# Editing a minibinder against a peptidase S24/S26 domain protein

The target is a peptidase S24/S26A/S26B/S26C domain-containing protein from unclassified Gammaproteobacteria.

Target sequence: MLNLFQVSGVSMMPSYKPRQYVLSFASRNIKKDDVIVFKDSKNEKFIKRVSWVNNEKFKVQSDNKNYPSVILGKVLETKDIIGKVIFKF

Starting binder: SLLEEFKRLMREAVAEAGVAGFVRAEPRTEEEAAAEAAAKRPLSPRQRAIKRRILSILAGVVEGMRSGRAERALRRNIRRARRLLRLLRQ

A model of the two together, with the target as the first chain:
Amino acid sequence: MLNLFQVSGVSMMPSYKPRQYVLSFASRNIKKDDVIVFKDSKNEKFIKRVSWVNNEKFKVQSDNKNYPSVILGKVLETKDIIGKVIFKF
Amino acid sequence: SLLEEFKRLMREAVAEAGVAGFVRAEPRTEEEAAAEAAAKRPLSPRQRAIKRRILSILAGVVEGMRSGRAERALRRNIRRARRLLRLLRQ
């Protein structure tokens, strides 16, 4: 499954700028430093970098170090991953 | 360059076929949600099928660039995707 998304906000700067687009490929086989798209319980979509992964659990970080997020530090489940970012433009 | 031509093609694909959604760091405001909903582009079943074919080609070009595939082959695929994009305009 391939999807195009638009980046909203500054949390992934400087790597991803607001209004840039990403192409994602559906895969839950992630590694540390992959950039991924995943969803929360409200089906809101997030873009983050994988900071840690073990089996079906993972953690993420924002590339913008000055941008706090309530989701940082939480252990997340790979079932919520929509895909891996494979291209930005 | 090939990369810049490909980025131009990707932007054309967004213009003709739209995005699946928006991705962010924090939950969106109600105002942002309304703006994003207004920006979504509905597609017919035929248009969705064409969009899927285009995306498959684009992903193949991305992989080909990573694996060092000849530029000539990548440009052929870019041209294929442009032909399919023209079908979305009709």
């Amino acid at each position: 499954m391939l999807n195009l998304f638009q980046v909203s906000g500054v949390s992934m700067m400087p790597s991803y700028k607001p209004r840039q687009y990403v192409l994602s490929f559906a895969s839950r086989n992630i590694k540390k430093d992959d950039v991924i798209v995943f969803k929360d319980s409200k089906n809101e979509k997030f873009i983050k970098r994988v900071s840690w992964v073990n089996n079906e659990k993972f953690k993420v970080q924002s590339d913008n170090k000055n941008y706090p997020s309530v989701i940082l530090g939480k252990v997340l489940e790979t079932k919520d991953i929509i895909g891996k970012v494979i291209f930005k433009f | 360059s090939l990369l810049e031509e490909f980025k131009r093609l990707m932007r054309e694909a967004v213009a003709e076929a739209g995005v699946a959604g928006f991705v962010r760091a924090e939950p969106r405001t109600e105002e942002e949600a309304a703006a994003e909903a207004a920006a979504k582009r509905p597609l017919s079943p035929r248009q969705r099928a064409i969009k899927r074919r285009i995306l498959s080609i684009l992903a193949g070009v991305v992989e080909g660039m990573r694996s060092g595939r000849a530029e000539r082959a990548l440009r052929r695929n870019i041209r294929r995707a442009r032909r399919l994009l023209r079908l979305l305009r009709q």

All structures and binding effects described here are predictions, and none has been measured.

## The binder's strand and the contacts around it

The first design combines V23K and R28E. Binder Val23 sits on the strand, pairing its backbone with target Gln6 and Ser8 and packing among Phe5, Val7, Val37, Lys45 and Ile47. Binder Arg28, in the following loop, forms a salt bridge with target Glu44. Predicted affinity falls sharply, and no reliable complex emerges. Burying lysine in a mostly hydrophobic site is a likely cost, though the charge reversal may also contribute.

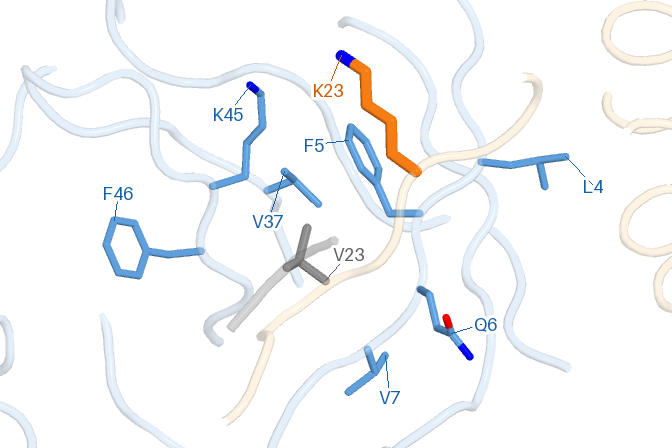
V23K laid onto the parent's pose near target Phe5, Val7 and Val37, with the old side chain gray, the new one orange and target residues blue. In every panel, a dashed line is a polar contact in that particular model; the description keeps to bonds found in a majority of the models.

Again from the starting binder, R28K shortens the partner of target Glu44, while L55M replaces a third-helix leucine resting on target Leu2 and Leu4. This is a much poorer predicted binder, with no dependable placement on the target. Both edits are conservative, so side-chain shape may matter, but their effects cannot be separated.

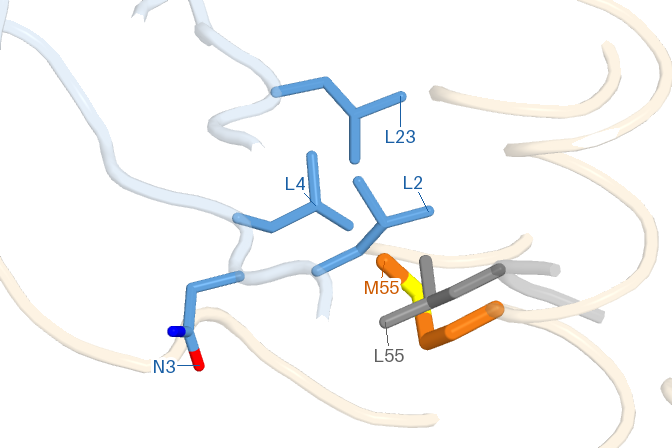
L55M beside target Leu2, Asn3, Leu4 and Leu23.

V19A trims a valine in the loop before the strand, where it touches target Leu4, Phe5 and Tyr21. The design scores far below the parent, and its binding mode is uncertain. Alanine probably covers too little of this hydrophobic patch.

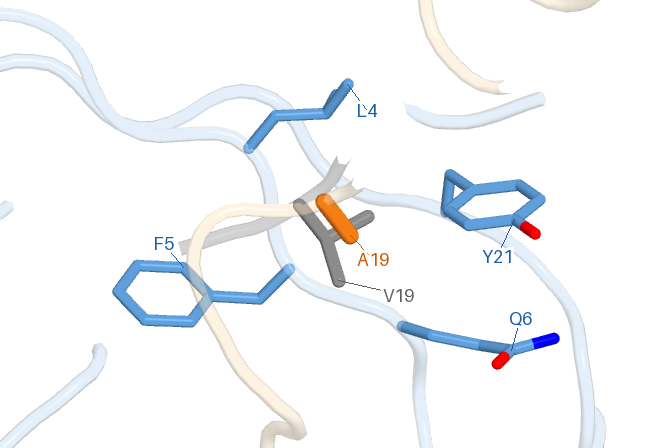
V19A near target Leu4, Phe5 and Tyr21.

R28E is now paired with L55I, again changing the binder residues that meet target Glu44 and target Leu2 and Leu4, respectively. The pair is computed to be strongly unfavorable and yields no trustworthy pose. Repulsion between glutamates is plausible, as is a poor fit for beta-branched isoleucine in the helix. The starting binder remains the parent.

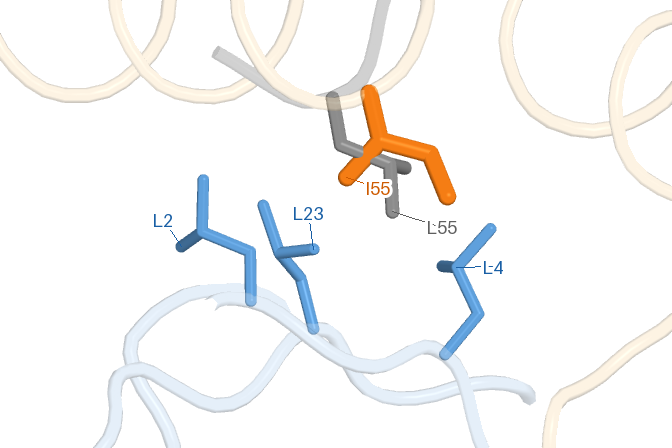
L55I with target Leu2, Leu4 and Leu23.

## The helices and the target's C-terminal strand

A35E changes a second-helix alanine with no consistent target contact, and V62K changes a third-helix valine lying against target Phe87. Predicted affinity rises greatly, and this design becomes the parent. Binder Lys62 keeps the Phe87 contact, adds packing on target Ile86 and hydrogen-bonds to that residue's backbone. Binder Lys7 also gains a bond to the backbone of target Lys88, while binder Met10 and Val19 give up some packing. Since binder Glu35 has no regular partner here, the lysine is the likelier contributor, offering both a hydrocarbon stem and a donor tip.

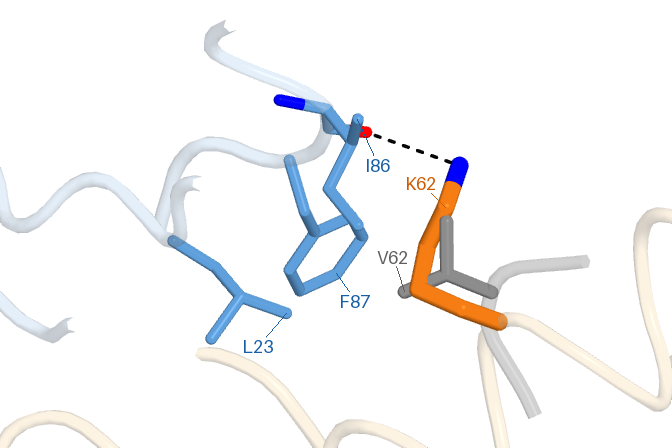
V62K beside target Leu23, Ile86 and Phe87.

F6M and K7P alter neighbors in the first helix. Binder Phe6 touches target Phe87, while binder Lys7 lies along target Phe87 and Phe89 and bonds to the Lys88 backbone. The design scores far below its parent, and the complex cannot be modelled with confidence. Proline may disrupt the helix, and losing the aromatic ring could add to the damage.

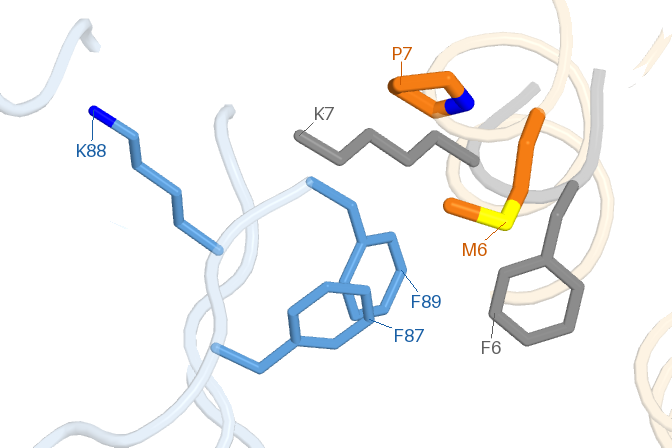
F6M and K7P facing target Phe87, Lys88 and Phe89.

K62R swaps the lysine that contacts target Ile86 and Phe87 for another long cation. Predicted affinity is essentially unchanged, so the parent keeps lysine. Arginine loses the Phe87 contact but preserves both the packing on Ile86 and the bond to its backbone, suggesting that these are the more important interactions.

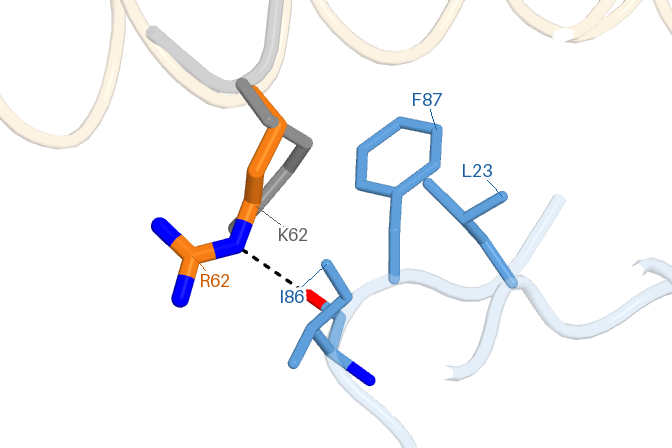
K62R next to target Leu23, Ile86 and Phe87.

## The target's Gly9 loop and aromatic patch

G21R adds a side chain where the binder's strand pairs with target Leu4 and Gln6. Alongside it, E26D shortens a loop glutamate that touches target Gly9 and bonds to the Val10 and Ser11 backbones and the Ser11 side chain. The design scores about level with the parent and is not kept. Binder Asp26 retains the bonds to the backbone but loses the one to the serine side chain. Binder Arg21 trades the Leu4 bond for packing on target Phe5, and binder Lys40 gains a salt bridge to target Glu44. These gains and losses may cancel.

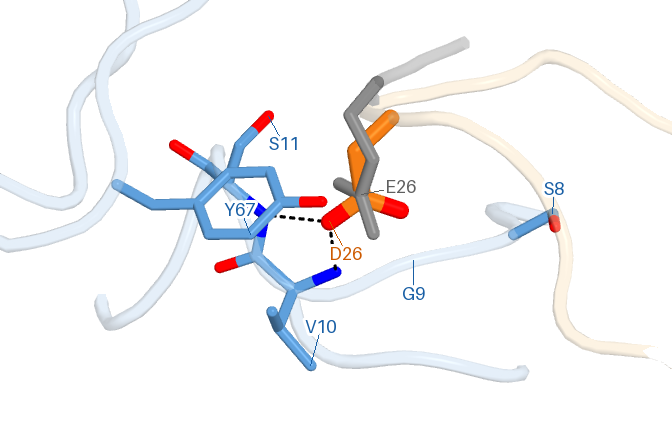
E26D against target Gly9, Val10 and Ser11.

A25L enlarges a strand alanine that fits against target Gly9, Ser11 and Met12, with its backbone bonded to Ser8, Ser11 and Lys48. The result is a poorer predicted binder. Leucine reaches target Val7 and Ile47, but its own Gly9 and Ser11 contacts disappear, as does the bond from binder Glu26 to the Ser11 backbone. The new packing seems not to repay the disturbance of the loop.

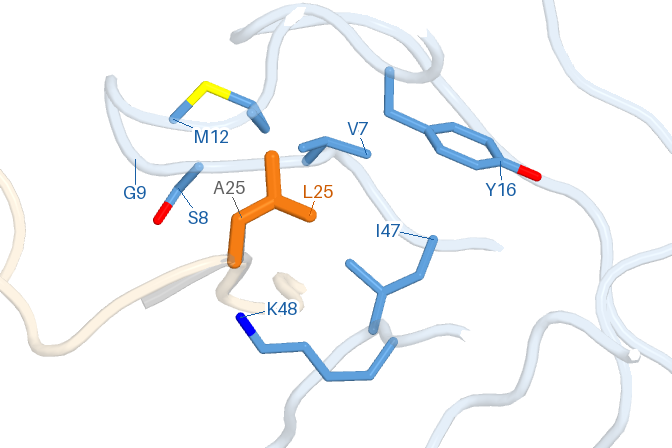
A25L among target Val7, Met12, Ile47 and Lys48.

K62Q puts a neutral amide in place of the lysine that spans target Ile86 and Phe87. Predicted affinity falls steeply. Glutamine touches only Phe87, and binder Lys7 also loses its bond to target Lys88. Because binder Glu35 is still present, this shows that position 62 matters in its own right, probably because a long, positively charged donor best reaches the Ile86 carbonyl.

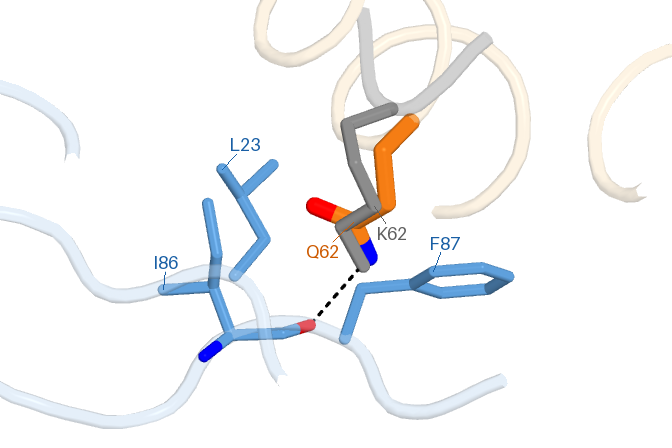
K62Q near target Leu23, Ile86 and Phe87.

M10Q replaces a first-helix methionine resting on target Phe89, and A25E replaces the alanine beside target Gly9, Ser11 and Met12. Together they are computed to be highly unfavorable, leaving no credible bound arrangement. Either a polar amide on the aromatic patch or an acid in the snug loop site could be responsible.

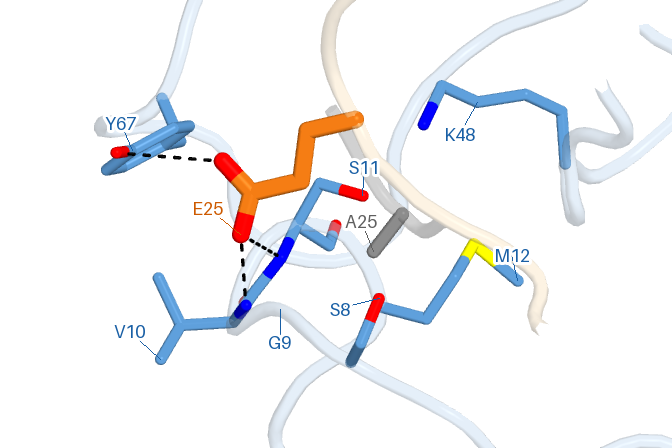
A25E beside target Gly9, Ser11, Met12 and Lys48.

V14Y introduces a large ring where a first-helix valine nestles among target Leu4, Tyr21 and Phe89. The design scores below the parent. Tyrosine keeps the first two contacts but loses Phe89, and binder Ala20 comes away from target Leu4 and Phe5. The ring is probably too bulky for this junction.

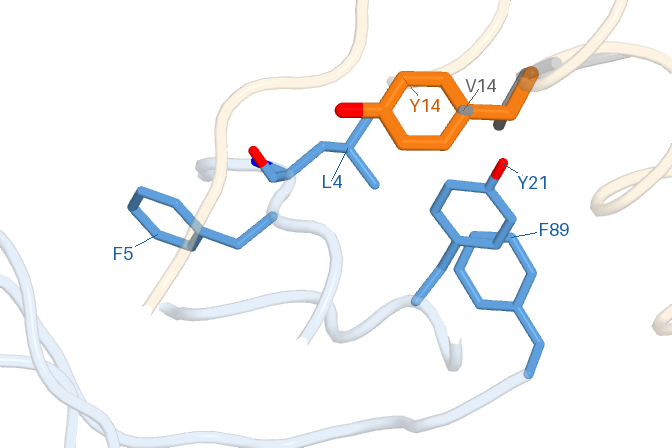
V14Y among target Leu4, Phe5, Tyr21 and Phe89.

A25K revisits the alanine against the target's Gly9 loop, while E36Y changes a second-helix glutamate that just grazes target Ser8. Predicted affinity hardly moves, and neither edit is carried forward. Binder Lys25 retains only the Gly9 contact, but binder Tyr36 and Arg24 now lean on target Glu44. Those additions may offset the lost backbone bonds, so lysine alone is not shown to be harmless.

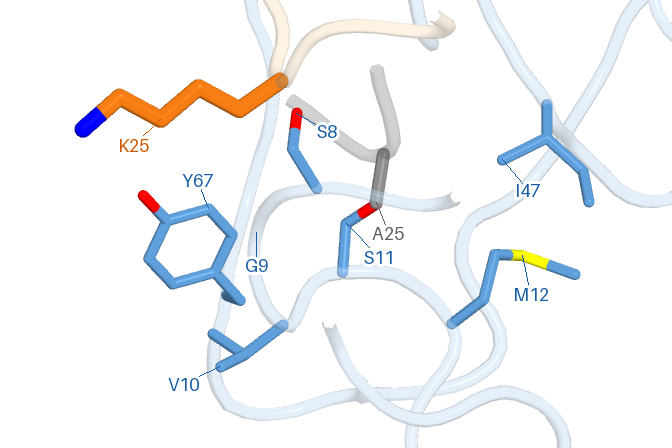
A25K near target Ser8, Gly9, Ser11 and Met12.

E26F removes the carboxylate that hydrogen-bonds to target Val10 and Ser11. This is a far poorer predicted binder. Phenylalanine lies against target Tyr67 instead, and binder Leu3 and Lys7 lose their hold on target Phe87. A nonpolar ring cannot replace the bonds that glutamate or aspartate makes with this loop, and their loss appears to shift the binder more widely.

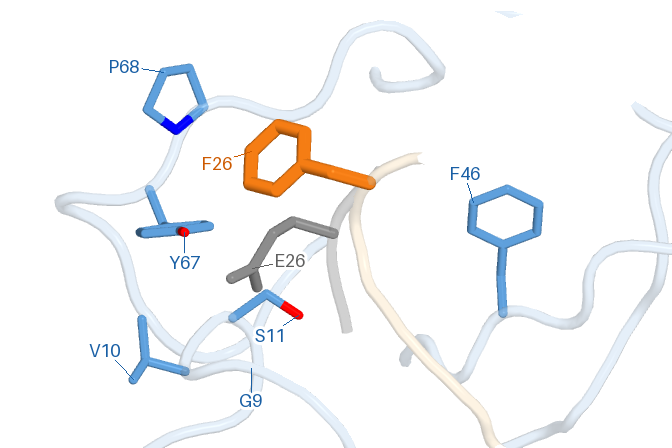
E26F with target Val10, Ser11 and Tyr67.

## The binder's loop after the strand and the interface rim

P27G replaces a loop proline that only brushes target Phe46 and Ser69. The edit is computed to be favorable and joins A35E and V62K in the parent. Glycine itself makes only faint contact with target Gly9, Val10 and Tyr67. However, the backbone of binder Glu26 now bonds to target Val10 and Ser11, while binder Ala25 gives up its bonds to target Ser11 and Lys48. Removing the proline ring likely frees the neighboring backbone to pair with the target's loop.

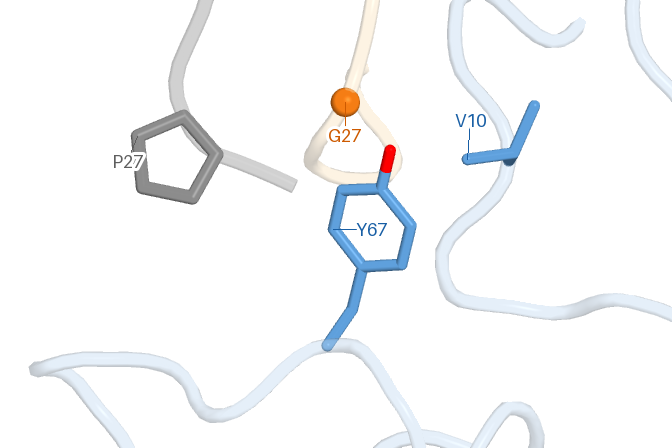
P27G near target Val10 and Tyr67, with the old binder laid onto the new pose.

R28A truncates an arginine that, in this parent, rests on target Ser8 and no longer pairs with Glu44. The design scores about the same and is set aside. Alanine still touches Ser8, so the charged group looks dispensable in this loop arrangement.

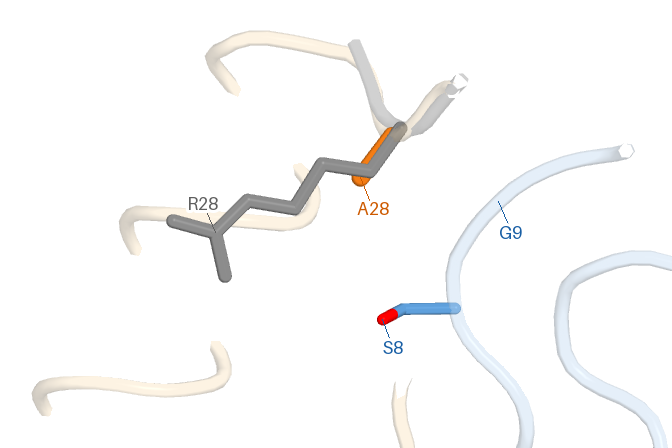
R28A beside target Ser8 and Gly9.

E32M changes a second-helix glutamate that touches target Ser8 and bonds to the Gly9 backbone. It is computed to be roughly neutral, and the parent stands. Methionine meets target Pro18 instead, perhaps exchanging a peripheral hydrogen bond for packing of similar value.

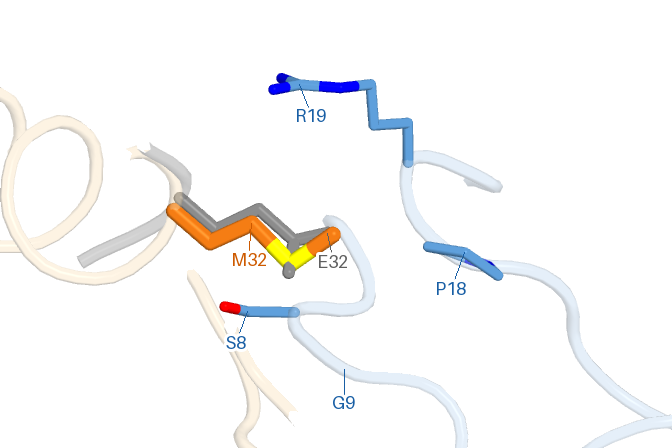
E32M with target Ser8, Gly9, Pro18 and Arg19.

K51H alters a third-helix lysine in only glancing contact with target Leu4. Predicted affinity falls sharply. Histidine makes the same marginal contact, so the local interactions do not explain the drop. Farther away, binder Val19 gains packing while binder Leu3 and Lys7 lose contacts with the target's C-terminal strand, which suggests an indirect change in how the helices sit.

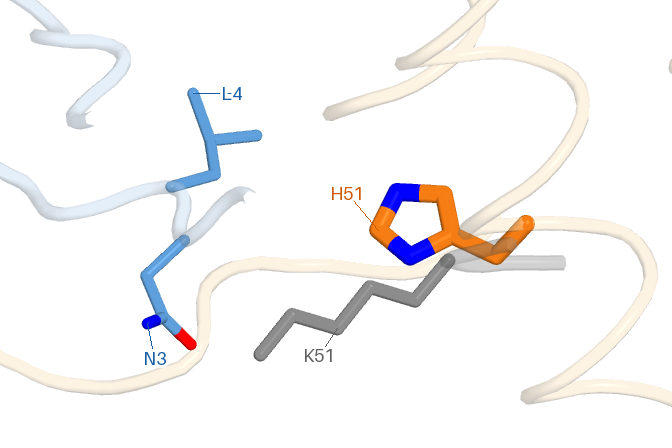
K51H near target Asn3 and Leu4.

## The whole interface

The best design carries P27G, A35E and V62K. It is a far better predicted binder than the starting sequence, and its interface is modelled with confidence.

Final binder: SLLEEFKRLMREAVAEAGVAGFVRAEGRTEEEAAEEAAAKRPLSPRQRAIKRRILSILAGVKEGMRSGRAERALRRNIRRARRLLRLLRQ

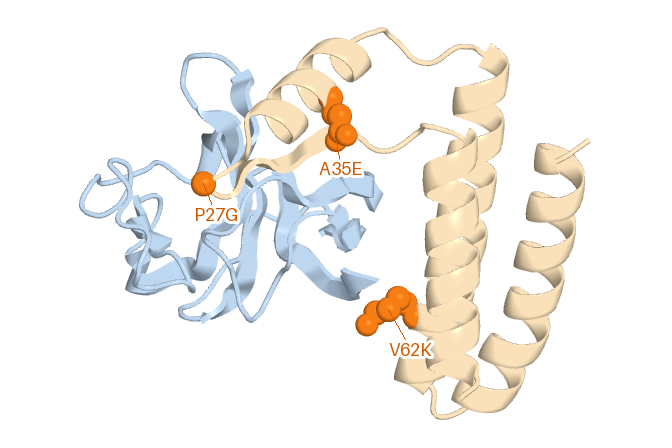
The final complex, with the target pale blue, the binder pale orange and the side chains that differ from the start as orange spheres.

The predictions favor a binder strand that pairs its backbone with target Leu4, Gln6 and Ser8 on one side and Lys45 and Ile47 on the other. Along this stretch of the binder, they support a hydrophobic Val23, alanine as the safest choice at 25, a carboxylate at 26 for the target's loop, and a flexible glycine at 27.

On the target's aromatic patch of Tyr21, Phe87 and Phe89, they favor an intact first helix presenting binder Leu3, Phe6, Lys7, Met10 and a compact Val14. Binder position 62 does best with lysine or arginine, either of which reaches the backbone of target Ile86. Binder positions 28 and 32 look more tolerant in the final design. Salt bridges also link binder Arg24 and Lys40 to target Glu44, and binder Glu35 to target Arg19, though their individual value is untested.

The predictions argue against leucine at binder position 25, aromatic rings at 14 or 26, glutamine at 62 and, at least in the starting binder, alanine at 19. Lysine at 23 and proline at 7 are suspect too, although each appears only alongside another edit. Binder Lys51 is best retained, since a residue with little direct contact can still matter greatly to predicted affinity.